The surface we are looking at belongs to an SseB protein N-terminal domain-containing protein from Aerococcus. The binder covers a stretch of strand, along with neighbouring helices and loops that mix hydrophobic side chains with charged ones.

Here is the target: MLYFMERKGGLLMTKDIEAVIDRYKEEKTGANTLALLQAVQKSQFQVLLAKDQDGARAGEQERLITVKSPDALTYLAVFTPRGLEAVLADLGPLNTKDLAYADLAAMFMDEKDNPQLAGFMINNNTDHIKFTRELIQKIART

And here is the starting binder, an antibody Fv: VH: EVQLVESGGGLVQPGGSLRLSCAASEFTISDYNMSWVRQAPGKGLEWVSVIYKDGSTYYADSVKGRFTISRDNSKNTLYLQMNSLRAEDTGVYYCARLSGRTPFYWGQGTLVTVSS VL: DIQMTQSPSSLSASVGDRVTITCQASQDIGNKLNWYQQKPGKAPKLLIFDTSLMDTGVPSRFSASGSGTDFTFTISSLQPEDIATYYCHQYSSIPVTFGQGTRLEIK

Numbering runs sequentially along each chain rather than by an antibody scheme. Binder residues carry VH or VL, and unlabelled residues are the target's. All structures and binding effects here are model predictions, so experiments might show something different. Each step edits the best design so far, which we call the reference.

We begin with T to M at position 56 of VL, which should bind the target more tightly than the reference, by prediction. In this CDR-L2 position, both residues make a backbone hydrogen bond with the target's L64 and pack against it. Methionine is longer and more hydrophobic, but the unchanged contacts do not explain the gain. We carry the edit forward.

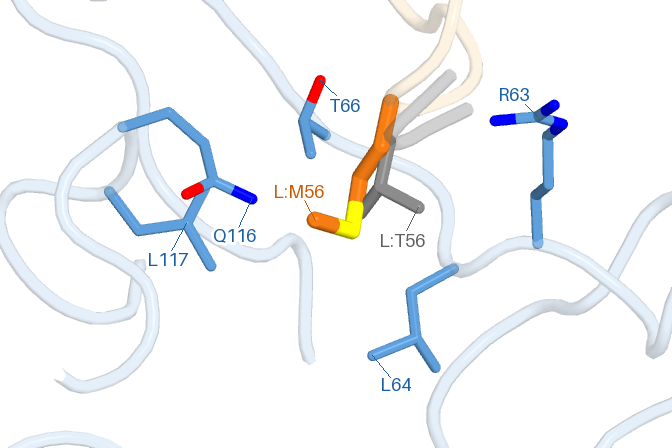
T to M at VL position 56, with the old side chain gray, the new one orange, and target residues including L64, T66 and L117 blue. Here and below, any dashes link polar atoms that lie close in one sampled model; the discussion ignores those that don't recur across predictions.

Next is F to I at position 104 of VH. In simulations of the complex, this variant is predicted to bind less favorably than the reference. The CDR-H3 phenylalanine rests against L91 and L94, whereas isoleucine only grazes Q53, and VH Y105 loses its packing against K51. The smaller, branched side chain probably cannot fill the ring's space.

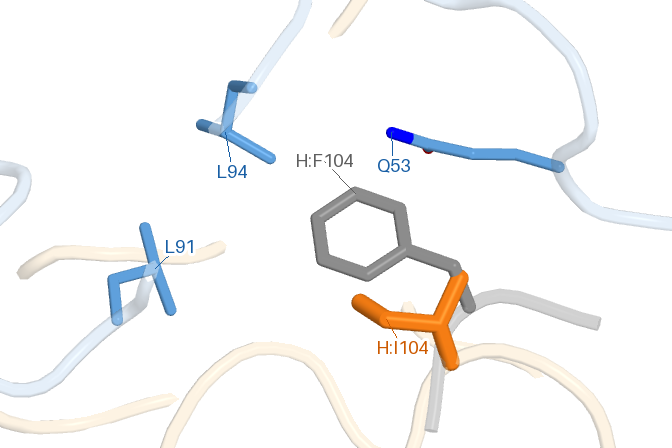
F to I at VH position 104, with the target's Q53, L91 and L94.

Now we pair F to R at position 104 of VH with D to T at position 50 of VL. The change is predicted to hurt binding badly. VH F104 touches L91 and L94, and VL D50 touches V87, while the variant cannot be placed reliably on the target. A charge among leucines is plausibly costly, though either edit could be responsible.

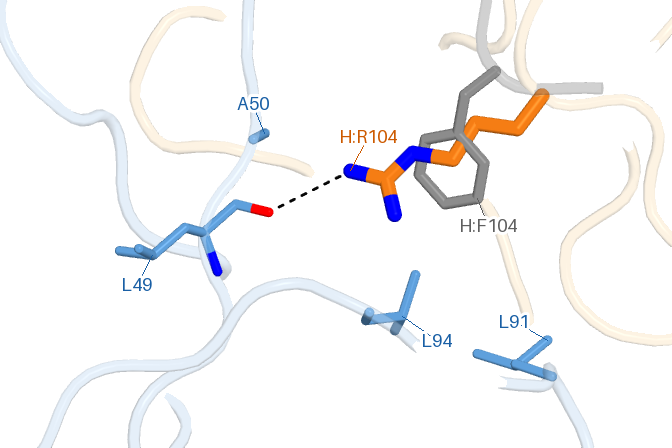
F to R at VH position 104, with the target's A50, L91 and L94.

Were the binder to take on R to M at position 101 of VH and D to F at position 50 of VL, the expected result would be a large loss of binding. VH R101 holds D90 through a salt bridge and a backbone hydrogen bond, and VL D50 lies against V87. No dependable complex emerges afterwards. Lost charge, added bulk or both may be the cause.

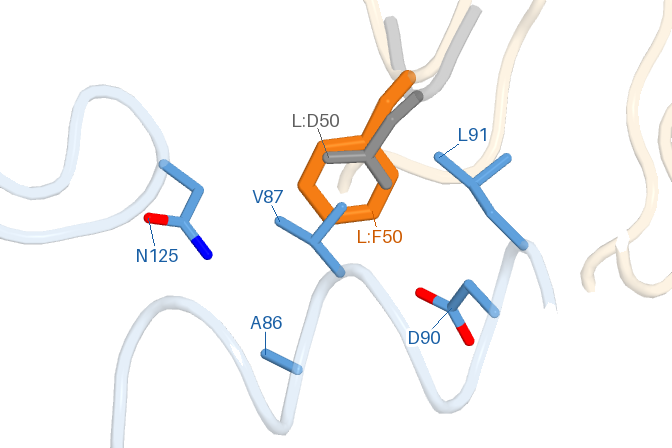
D to F at VL position 50, with the target's V87, D90, L91 and N125.

Introduce K to R at position 32 and M to T at position 56, both in VL, and what you get is a steep decline in predicted binding. VL K32, in CDR-L1, packs against A89 and D90, and VL M56 against L64. The variant's placement is uncertain, and we cannot separate arginine's broader head from the return to threonine.

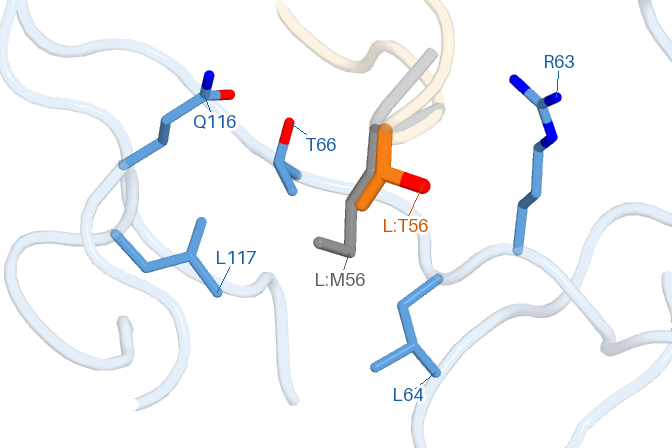
M to T at VL position 56, with the target's L64, T66 and L117.

Consider R to E at position 101 of VH, which greatly worsens modelled binding. No trustworthy arrangement is left to inspect, but the chemistry suggests a reason. Arginine pairs with the negative D90, and glutamate would turn that attraction into repulsion.

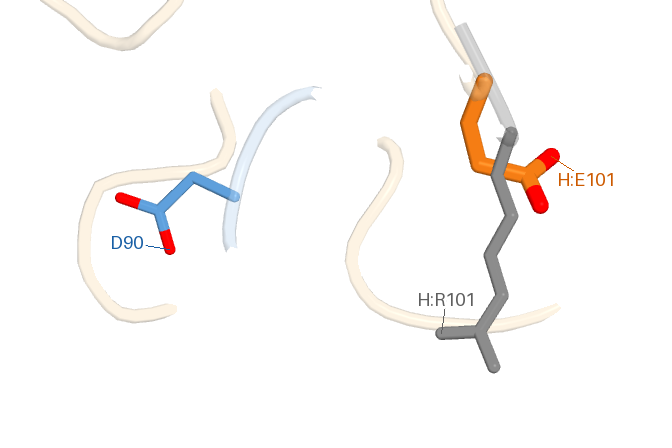
R to E at VH position 101, with the target's D90.

With Y to F at position 105 of VH, the model says the variant should bind more tightly than the reference. Tyrosine hydrogen-bonds to the K51 backbone and packs against K51 and Q53. Phenylalanine gives up that bond and lies along D52, Q53, D54 and G55. Meanwhile VH R97 gains a salt bridge with D52, VH V2 reaches G55, and VH F104 meets Q53. Losing the hydroxyl may let the ring settle differently. This becomes the reference.

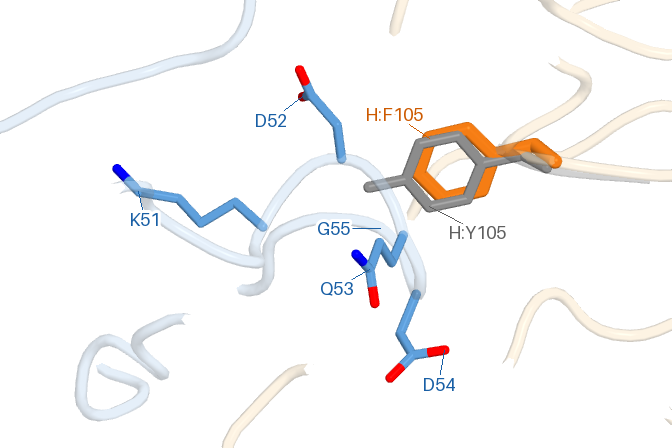
Y to F at VH position 105, with the target's K51 through G55.

This step combines R to P at position 101 of VH with D to S at position 50 of VL. In simulations, the variant is computed to bind far less favorably than the reference. Beforehand, the arginine pairs with D90, while the aspartate touches V87 and hydrogen-bonds to N125. Afterwards there is no clear binding geometry. Proline removes a charge and constrains the backbone, but serine may contribute too.

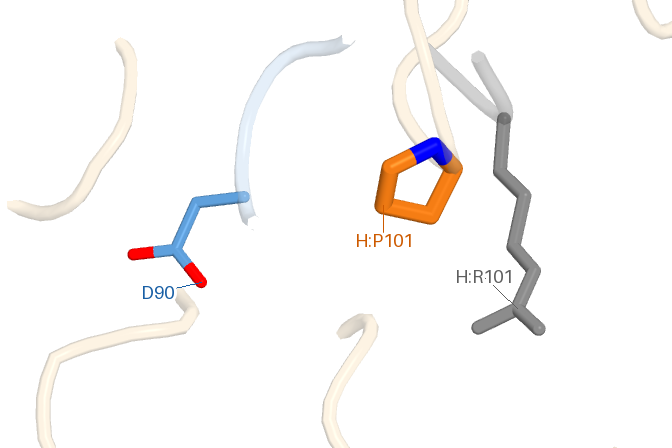
R to P at VH position 101, with the target's D90.

Changing L to N at position 53 of VL hurts computed binding severely. This CDR-L2 leucine nestles against I65 on the strand and V87 on a helix. Asparagine, for which the model finds no convincing fit, is similar in size but polar, and so probably suits that hydrophobic patch poorly.

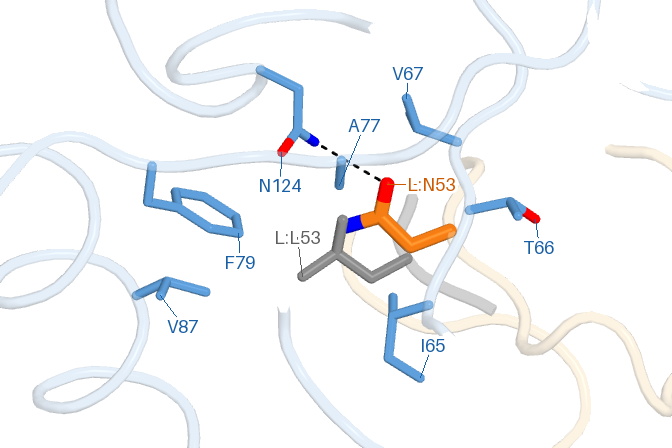
L to N at VL position 53, with the target's I65, V67, F79 and V87.

Were the binder to take on G to F at position 100 of VH, the predicted result would be a major loss of binding. The glycine sits in CDR-H3, bonded backbone to backbone with L91. The variant has no reliable placement, perhaps because such a close approach leaves no room for a ring.

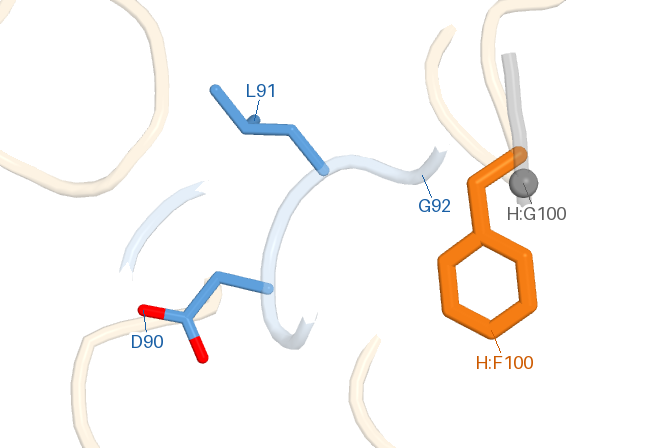
G to F at VH position 100, with the target's D90, L91 and G92.

Introduce G to R at position 100 of VH instead, and you get a sharp decline in expected binding. Again the complex is unresolved, even with D90 nearby as a possible charge partner. Two very different large side chains fare alike, suggesting that glycine's small size or backbone freedom is what matters beside L91.

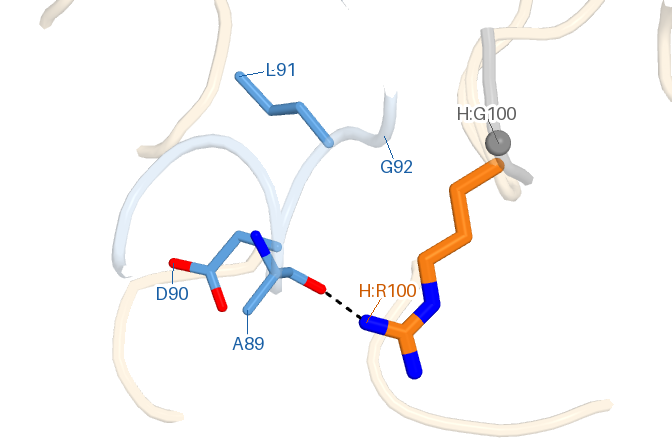
G to R at VH position 100, with the target's A89 through G92.

Consider D to L at position 55 of VL, which tends to improve binding in the model. The aspartate touches A50 and forms a salt bridge with R63, but also sits near the like-charged D54. Leucine packs against A50, D52 and R63, so relief from repulsion and added packing may outweigh the lost bridge. Elsewhere, VH F105 gains A56 and VH W106 engages Q53, while VH V2, VH R97 and VH T102 give up contacts with G55, D52 and L91. We keep the leucine.

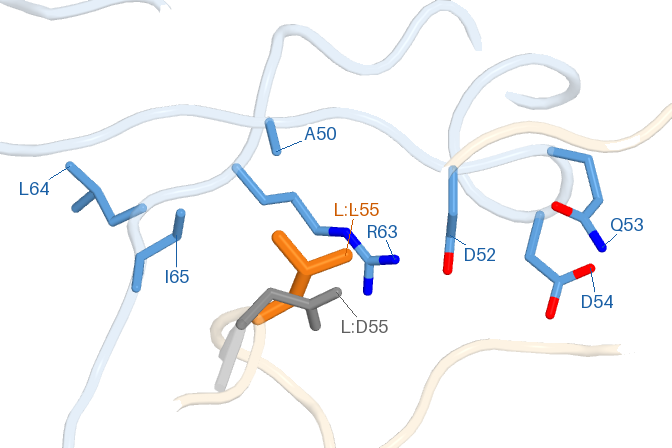
D to L at VL position 55, with the target's A50, D52, D54 and R63.

Now take N to K at position 31 and S to V at position 52, both in VL. By prediction, this variant should bind more tightly than the reference. VL N31 has no steady contact, and the lysine merely brushes N125. VL S52 makes a backbone hydrogen bond with K68, which valine trades for packing against V67. VH V2 also reaches K51, and VH R101 gains a hydrogen bond to the D90 backbone. The hydrophobic contact is a plausible contributor, but neither edit is tested alone. Both go forward.

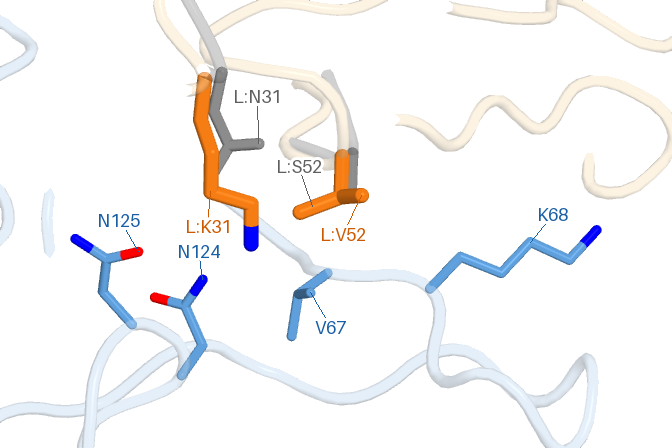
S to V at VL position 52 and N to K at VL position 31, with the target's V67, K68, N124 and N125.

Next comes F to Y at position 105 of VH. In the simulated complex, this variant is predicted to bind less favorably than the reference. Tyrosine keeps the ring's packing partners and restores the hydrogen bond to the K51 backbone. VH S99 gains bonds to L91 and P93, but VH G100 loses its bond to P93, and VH R101 its bond to D90. The hydroxyl may shift the loop unfavorably, so an added hydrogen bond need not be a net gain.

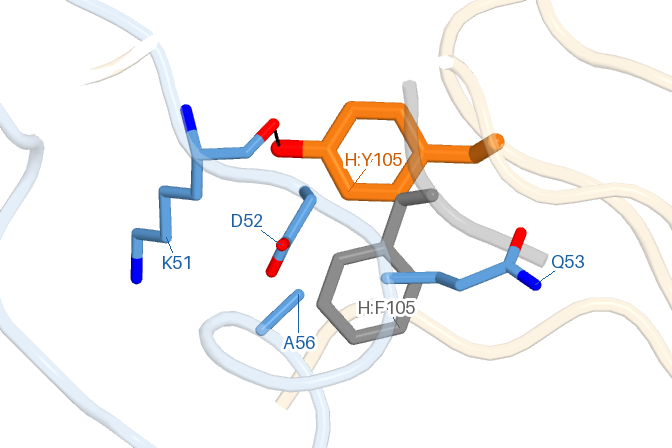
F to Y at VH position 105, with the target's K51, D52, Q53 and A56.

Changing M to Q at position 54 and M to T at position 56, both in VL, is computed to hurt binding greatly. The backbone bonds to T66 and L64 survive. However, glutamine loses the packing against K68, and threonine loses that against T66 and L117, along with a bond to R63. Contacts in CDR-H3 rearrange too. Reduced side-chain packing probably matters, though we cannot apportion the loss.

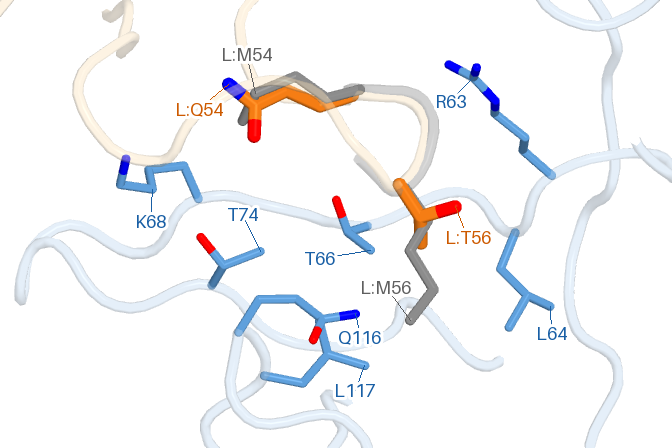
M to T at VL position 56 and M to Q at VL position 54, with the target's L64, T66, K68 and L117.

Were the binder to take on F to V at position 104 of VH, the modelled result would be a large loss of binding. In this reference the ring rests on A50. Valine only skims K51 and Q53, and the hydrogen bonds from VH G100 to P93 and VH R101 to D90 disappear, despite some new contacts elsewhere. Like isoleucine, it seems too small to replace the ring.

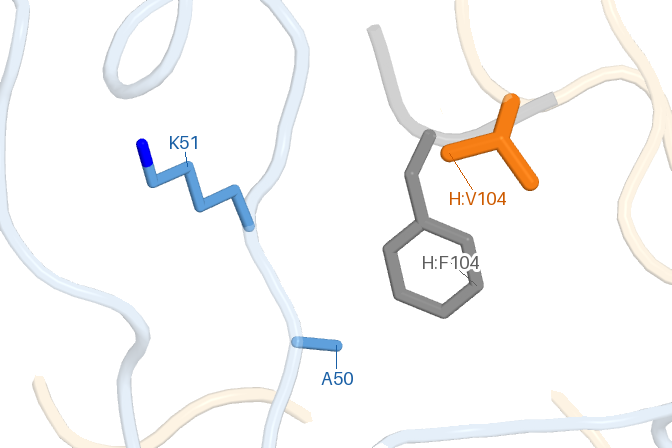
F to V at VH position 104, with the target's A50 and K51.

Introduce F to P at position 49 of VL, and you get a steep fall in predicted binding. This framework phenylalanine spans I65 and L91, and the variant yields no credible complex. Proline removes the aromatic surface and may also distort the backbone leading into CDR-L2.

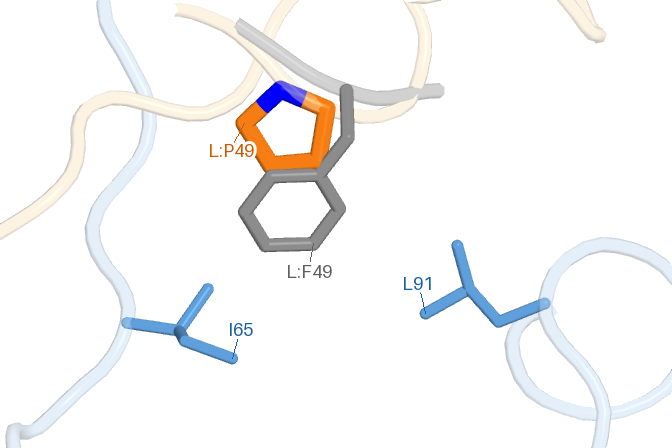
F to P at VL position 49, laid onto the earlier design's pose, with the target's I65 and L91.

The best design overall is therefore the reference that emerges from the paired edits at VL positions 31 and 52, and it is predicted to bind far better than the start. In VL it carries N to K at position 31, S to V at position 52, D to L at position 55 and T to M at position 56. In VH it carries Y to F at position 105.

Here is its sequence: VH: EVQLVESGGGLVQPGGSLRLSCAASEFTISDYNMSWVRQAPGKGLEWVSVIYKDGSTYYADSVKGRFTISRDNSKNTLYLQMNSLRAEDTGVYYCARLSGRTPFFWGQGTLVTVSS VL: DIQMTQSPSSLSASVGDRVTITCQASQDIGKKLNWYQQKPGKAPKLLIFDTVLMLMGVPSRFSASGSGTDFTFTISSLQPEDIATYYCHQYSSIPVTFGQGTRLEIK

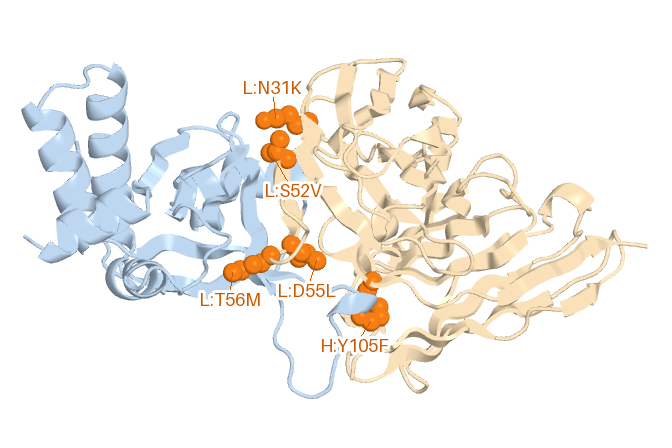
The whole final complex, with the target pale blue, the binder pale orange, and side chains that differ from the start as orange spheres.

So what does this target want? Along its strand, from R63 to K68, the predictions favor backbone pairing surrounded by hydrophobic side chains. VL M54 and VL M56 supply the pairing, with VL F49, VL L53 and VL L55 packing alongside. VL V52 fits that picture, although its benefit appears only together with VL K31.

In CDR-H3, they favor glycine at VH position 100, a positive arginine at VH position 101 near D90, and phenylalanines at VH positions 104 and 105, facing the stretch from A50 to A56. They argue against bulk in place of that glycine, an acid in place of that arginine, smaller branched residues at VH position 104 and a hydroxyl on the ring at VH position 105. In VL, they disfavor polar replacements in the hydrophobic patch and proline at position 49. VL D50 and VL K32 change only in pairs that fare badly, so keeping them is prudent, but their individual importance remains open.